# Editing a helical minibinder against a two-component response regulator

The target was a two-component response regulator from Pseudomonadota, possibly only one domain of it: MTDEFIIIADDHPIFREGIFALVRQLLPHSKIASTDTLDAALEIARANPFPPSMFILDLFFEGNNIVSNLRALREEFRLASIVVVTMASDKALVDTVMNAGINGFINKAALPDEIKEILRAVREGDVVVQVPVSTNAIASYASPALSQRQLDVLHLLAEGRTNKEIAIILGISPFTVRIHVSAIFRALGVATRAGAVTKGIAMGLVPTSPGSSERSSNSR

The starting binder was a 93-residue minibinder: MSDDEEEEAEAAMKQARRLMRQMEALFLEYERGVRKAGDKDEARKLKRKFSELVREVKEMFKKMRKRFKDNEELSEELKEILEFLEEMKEEVR

Predicted starting complex, target first:
Amino acid sequence: MTDEFIIIADDHPIFREGIFALVRQLLPHSKIASTDTLDAALEIARANPFPPSMFILDLFFEGNNIVSNLRALREEFRLASIVVVTMASDKALVDTVMNAGINGFINKAALPDEIKEILRAVREGDVVVQVPVSTNAIASYASPALSQRQLDVLHLLAEGRTNKEIAIILGISPFTVRIHVSAIFRALGVATRAGAVTKGIAMGLVPTSPGSSERSSNSR
Amino acid sequence: MSDDEEEEAEAAMKQARRLMRQMEALFLEYERGVRKAGDKDEARKLKRKFSELVREVKEMFKKMRKRFKDNEELSEELKEILEFLEEMKEEVR
């Protein structure tokens, strides 16, 4: 548990060395393997007596992408965090990568301190996407990334539904609803249902006053 | 006692939270997989595989809790994680 094994795969030597240094700073006692291909990374991961806790991977190796490999990687290394660090940042690609069960997506243009903080957050269990805003700035360090199902749950929370009611409406178990609620709280940085609704409204994730749209303007 | 013991416990705490969140994600994938299963044997195989994973992870946390029994904060968080994993196991049954 306290000894971690990190695998880095990127075919750009200077960037690979930079990531190695960042990981060494973050996890001074970890075992780190650096490779320049996904196949070499997998060979090392499979040969080691204990599985890696994190993969840090570029998407592109010698002009080929590994997007189609990500779901198999997730399935083989079920407990590992998988982080993609790459120059690409278009929304469709990010969505495809994250839907494969990847824990972090980081644009290579991010500052070293930003990369280190995102690796720390992923190591602590967060799911993080960092990409440049198209016009004038690198996106902030951590953007809350709620899945569509989590947005559905948040909207029902805002309607005042209990977990049991949400479970019935969405056709899932109350236990599954609790998992989604926990993930929502974590993503929004809140501790309560009321906090989640308030923060969701402030961030434009939830319409204001659902179901009673005229109450705020009607003084009865 | 030592600063090394506190540092080790904090690292264990962070890993415990990461693994718990990974287990949540894997449960959601498991549940989706069972819903999409083409027949009962496929669903049963997914259920068996996931139940085994939960058991293995629970054993990892039990060992961690025993190793850090003198750290009350970590021991209490690990207890809550183990209770959650027991609930998860019951959902699979």

At one side of the site, binder helices 1 and 2 met the target loop containing Arg78 and Leu79. Helix 1 also crossed target Arg123, Glu124 and Gly125 and, together with helix 3, covered a hydrophobic patch formed by target Phe175 and Ile179. All structures and binding outcomes described here were computed, not measured.

## Leu19→Gly

The first mutant removed the side chain of Leu19, which sat in binder helix 1 and only grazed target Leu79. Computed binding went down sharply, and the starting design remained the running best.

Gly19 made no lasting target contact. Binder Arg18 traded its hydrogen bond to the backbone of target Leu79 for interactions with target Glu4 and Arg123. Binder Gln22 lost its bond to the target Arg78 backbone, and binder Leu53 left Leu79. Glycine favors helices poorly and leaves a gap, which may have loosened the neighboring contacts.

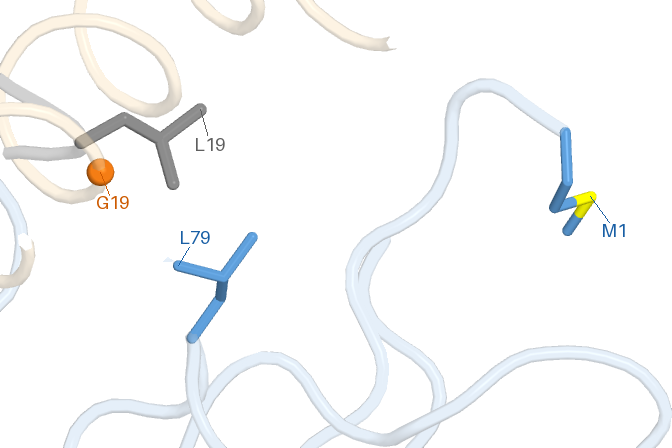
Leu19→Gly near target Met1 and Leu79, with the old side chain in gray, the new residue in orange and target residues in blue. Dashes in these pictures mark polar contacts in a single prediction; the description keeps to bonds found in a majority of the models.

## Gln22→Asp

Binder Gln22, one turn further along, rested against target Leu79 and hydrogen-bonded to target Asn103 and the backbone of Arg78. Aspartate was predicted to weaken binding greatly and was not kept.

The mutant could not be placed reliably on the target, so its contacts were unknown. Aspartate is shorter than glutamine and its charged side chain cannot donate a hydrogen bond, so it probably could not reproduce the original bonding.

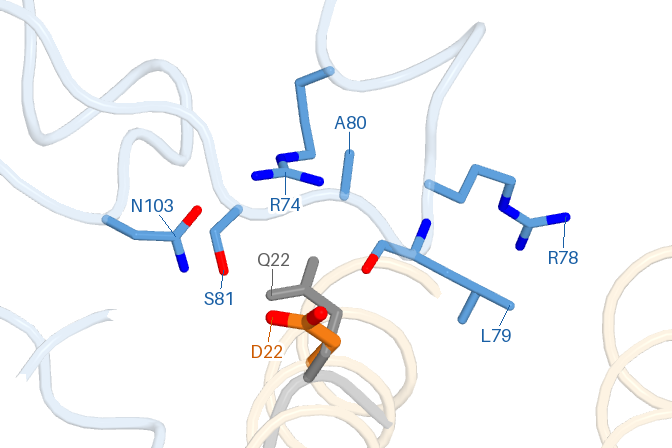
Gln22→Asp laid onto the earlier design's pose, beside target Arg78, Leu79 and Asn103.

## Lys14→Ile

In helix 1, binder Lys14 formed a salt bridge with target Glu124 but also lay near the positive charge of target Arg123. With isoleucine, the modelled interaction got stronger, and this mutant became the running best.

Ile14 packed against both target residues. Removing the repulsion while covering the nonpolar parts of their side chains apparently outweighed the lost salt bridge.

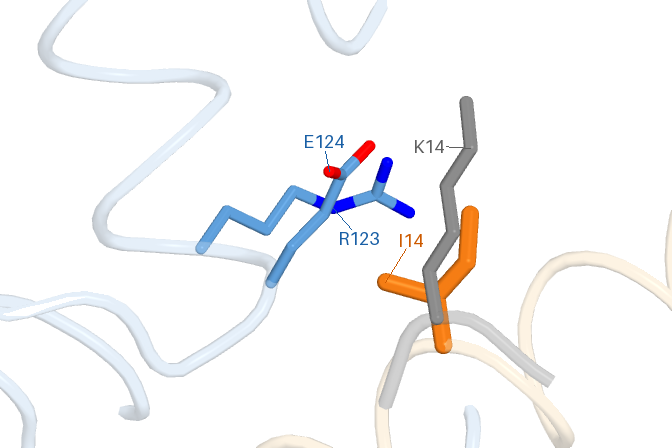
Lys14→Ile beside target Arg123 and Glu124.

## Glu7→Arg

Binder Glu7, near the start of helix 1, made only glancing contact with target His29. Computed binding went up with arginine, and the edit was carried forward alongside Ile14.

Arg7 lay against His29, while binder Lys49 stopped packing against target Arg78. The longer side chain may simply have reached the histidine ring more easily.

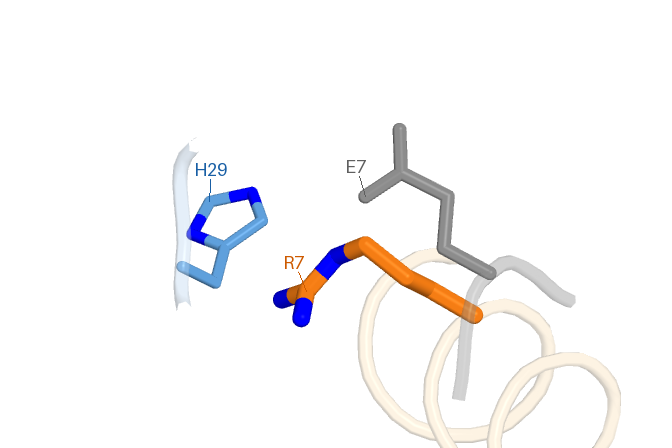
Glu7→Arg beside target His29.

## Gln22→Met

This mutant put methionine in place of binder Gln22, whose amide bonded to target Asn103 and the Arg78 backbone. The modelled interaction got weaker, so glutamine stayed.

Met22 packed against target Leu79, Ala80 and Ser81 but made neither hydrogen bond. Binder Arg18 also lost a bond to target Ser81, although binder Arg21 gained a salt bridge with target Asp126. Nonpolar contact seemed a poor substitute for the amide, even from a side chain of similar length.

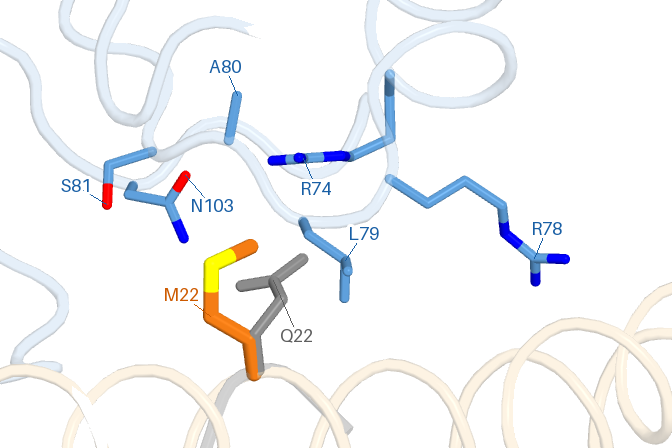
Gln22→Met among target Arg78, Leu79, Ala80, Ser81 and Asn103.

## Arg55→Glu

Arg55, in binder helix 2, had no persistent contact with the target. Reversing its charge left computed binding about the same, and the running best was unchanged.

Glu55 did not engage the target either, which probably explained why its charge mattered so little.

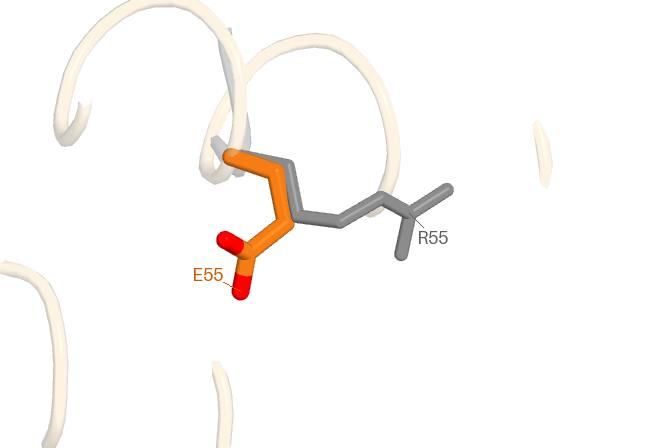
Arg55→Glu, with no target residue near enough to be drawn.

## Glu24→Ile

Binder Glu24, in helix 1, leaned on target Ile179. The change to isoleucine was predicted to weaken binding and was dropped.

Ile24 still touched Ile179. Elsewhere, binder Glu31 lost its hydrogen bond to target Thr176, and binder Met60 and Met64 left target Met1, whose backbone gained a bond from binder Glu8. The acid may have mattered because it complemented nearby target Arg186, its salt-bridge partner in the starting design.

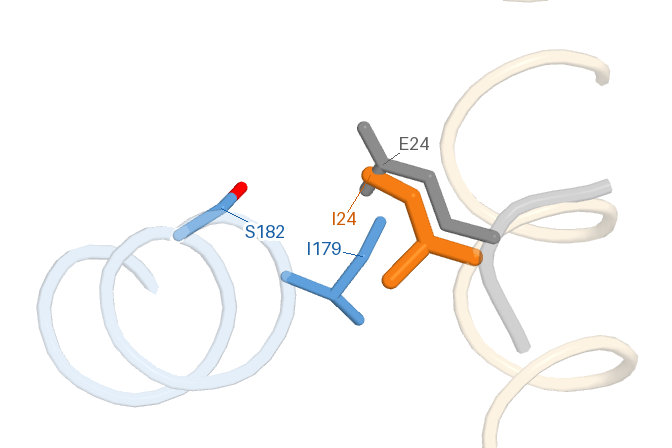
Glu24→Ile beside target Ile179 and Ser182.

## Arg21→Tyr

Arg21 in binder helix 1 lay against target Gly125 and Arg186, bringing two positive charges together. Tyrosine made no appreciable difference to predicted binding and was not adopted.

Tyr21 kept both packing contacts without the repulsion, and binder Glu24 gained a hydrogen bond to target Ser182. The contacts did not explain why these changes brought no benefit.

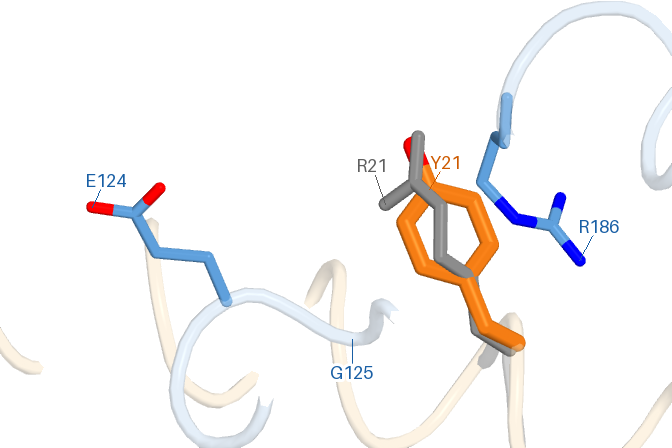
Arg21→Tyr near target Glu124, Gly125 and Arg186.

## Met64→Phe

Binder Met64, in helix 2, touched target Met1. Computed binding went down when it became phenylalanine, and the running best retained methionine.

Phe64 found no stable partner on the target, and binder Met60 also lost contact with Met1. The rigid ring may have fitted poorly where a flexible chain could adapt.

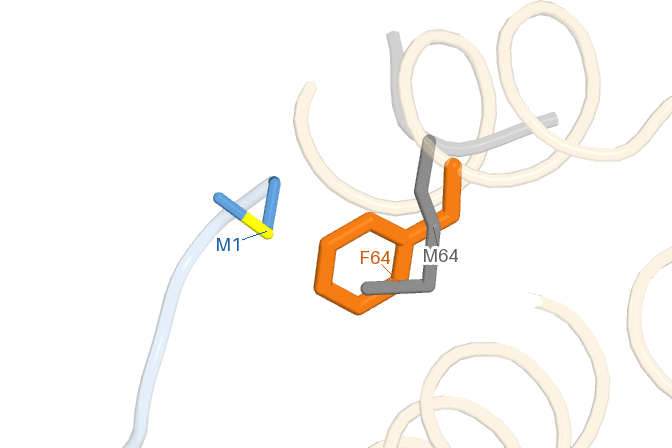
Met64→Phe near target Met1.

## Ala11→Thr

Ala11, in binder helix 1, just brushed target Thr2 and Arg123. Threonine was predicted to strengthen binding, and it joined Arg7 and Ile14 in the running best.

Thr11 packed against target Thr2 and Glu4. Binder helix 2 gained contacts too: Phe61 met target Met1, while Met64 touched target Thr2 and Arg67 hydrogen-bonded to it. The modest extra bulk probably helped seat the target's N-terminal segment against both helices.

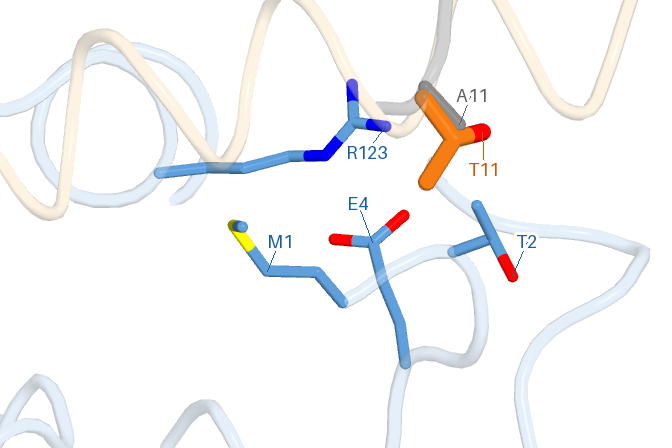
Ala11→Thr among target Met1, Thr2, Glu4 and Arg123.

## Arg18→Tyr

From helix 1, binder Arg18 hydrogen-bonded to target Ser81 and the Leu79 backbone, and lay against target Arg123 and Gly125. The modelled interaction got weaker with tyrosine, so arginine was retained.

Tyr18 nevertheless bonded to the backbone of target Leu79, Ala80 and Ser81 and packed broadly. Binder Gln15 switched from target Glu4 to Thr2, and binder Gln22 stopped packing against Leu79. Accommodating the ring may have cost its neighbors more than its own contacts repaid.

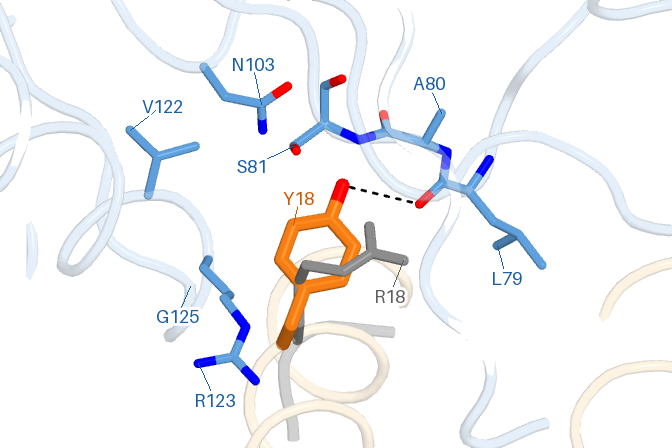
Arg18→Tyr among target Leu79, Ala80, Ser81, Arg123 and Gly125.

## Leu28→Val

Binder Leu28, late in helix 1, contacted target Ile179 and His180. Computed binding held roughly level with valine, and the edit was not carried forward.

Val28 reached only His180. Binder Glu31 replaced binder Glu91 as the hydrogen-bond partner of target Ser173. Binder Glu29 lost a salt bridge with target Arg71, and binder Met64 left target Thr2. These gains and losses may have been minor or may have balanced.

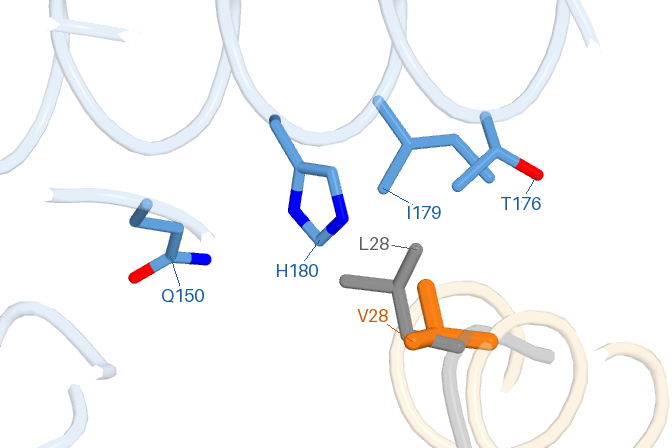
Leu28→Val near target Gln150, Thr176, Ile179 and His180.

## Glu24→Lys

In the running best, binder Glu24 touched target Ile179 and formed a salt bridge with target Arg186. With lysine there, computed binding went down, and glutamate stayed.

Lys24 kept the Ile179 contact and hydrogen-bonded to target Ser182, but the salt bridge was gone, as was the contact between binder Met64 and target Thr2. Isoleucine had also preserved the packing, so both results suggested that the negative charge was the useful feature.

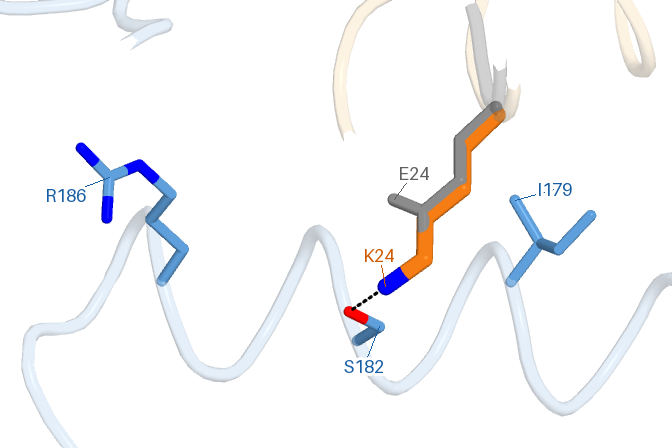
Glu24→Lys beside target Ile179, Ser182 and Arg186.

## Met64→Gln

Binder Met64 now lay against both Met1 and Thr2 of the target. The modelled interaction was about as strong with glutamine, leaving the running best as it was.

Gln64 held on to Met1 alone. Unlike phenylalanine, glutamine resembles methionine in length and flexibility, so shape seemed to matter more here than polarity.

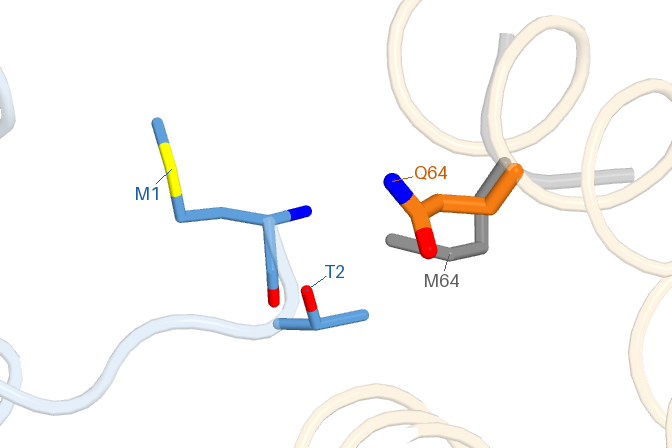
Met64→Gln beside target Met1 and Thr2.

## Gln22→Asn

This edit kept the amide of binder Gln22, which bonded to target Asn103 and the Arg78 backbone, but shortened the side chain by one carbon. Computed binding fell steeply, and the mutant was discarded.

Asn22 only skimmed target Leu79, Ala80 and Asn103. Binder Leu26 came away from target Arg78, and binder Phe61 from target Met1. Together with the aspartate and methionine results, this suggested that the position needed both the amide and the length to deliver it.

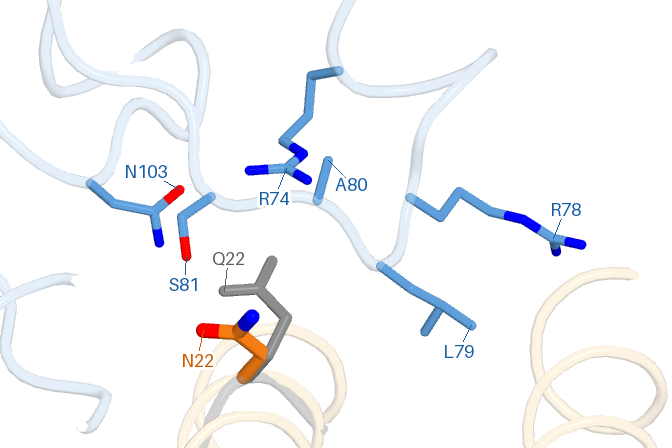
Gln22→Asn near target Arg78, Leu79, Ala80 and Asn103.

## Glu7→Arg + Ala11→Thr + Lys14→Ile

The best design overall carried these three edits and was predicted to bind far more strongly than the start: MSDDEEREAETAMIQARRLMRQMEALFLEYERGVRKAGDKDEARKLKRKFSELVREVKEMFKKMRKRFKDNEELSEELKEILEFLEEMKEEVR

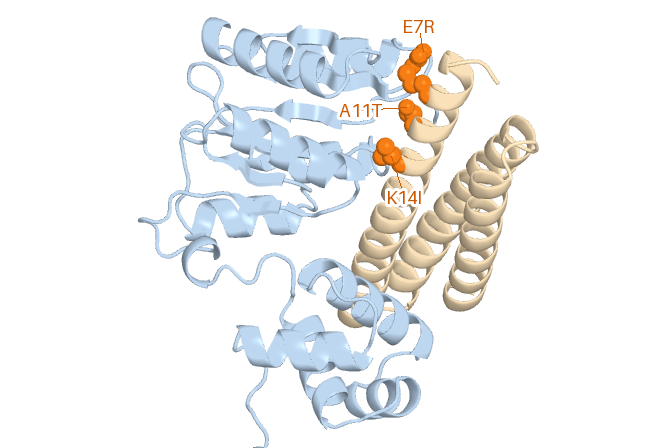
The final complex, with the target in pale blue, the binder in pale orange and the side chains of binder Arg7, Thr11 and Ile14 as orange spheres.

## What this target wants from a binder

The predictions favored long hydrogen-bonding side chains facing the target's Arg78–Ser81 stretch, namely glutamine at binder position 22 and arginine at 18, supported by leucine at 19. They also favored an acid at 24, near target Arg186. The gains came early in helix 1: a long side chain at 7 to reach target His29, threonine at 11 against target Thr2 and Glu4, and a nonpolar residue at 14 beside target Arg123. Binder Phe27, Phe84 and Met88 covered the hydrophobic patch around target Phe175, although no mutant tested them.

The predictions argued against glycine at 19, a shorter or nonpolar side chain at 22, loss of the negative charge at 24, and the aromatic rings tried at 18 and 64. Tyr21, Val28, Glu55 and Gln64 were each tolerated in the binder without a computed gain.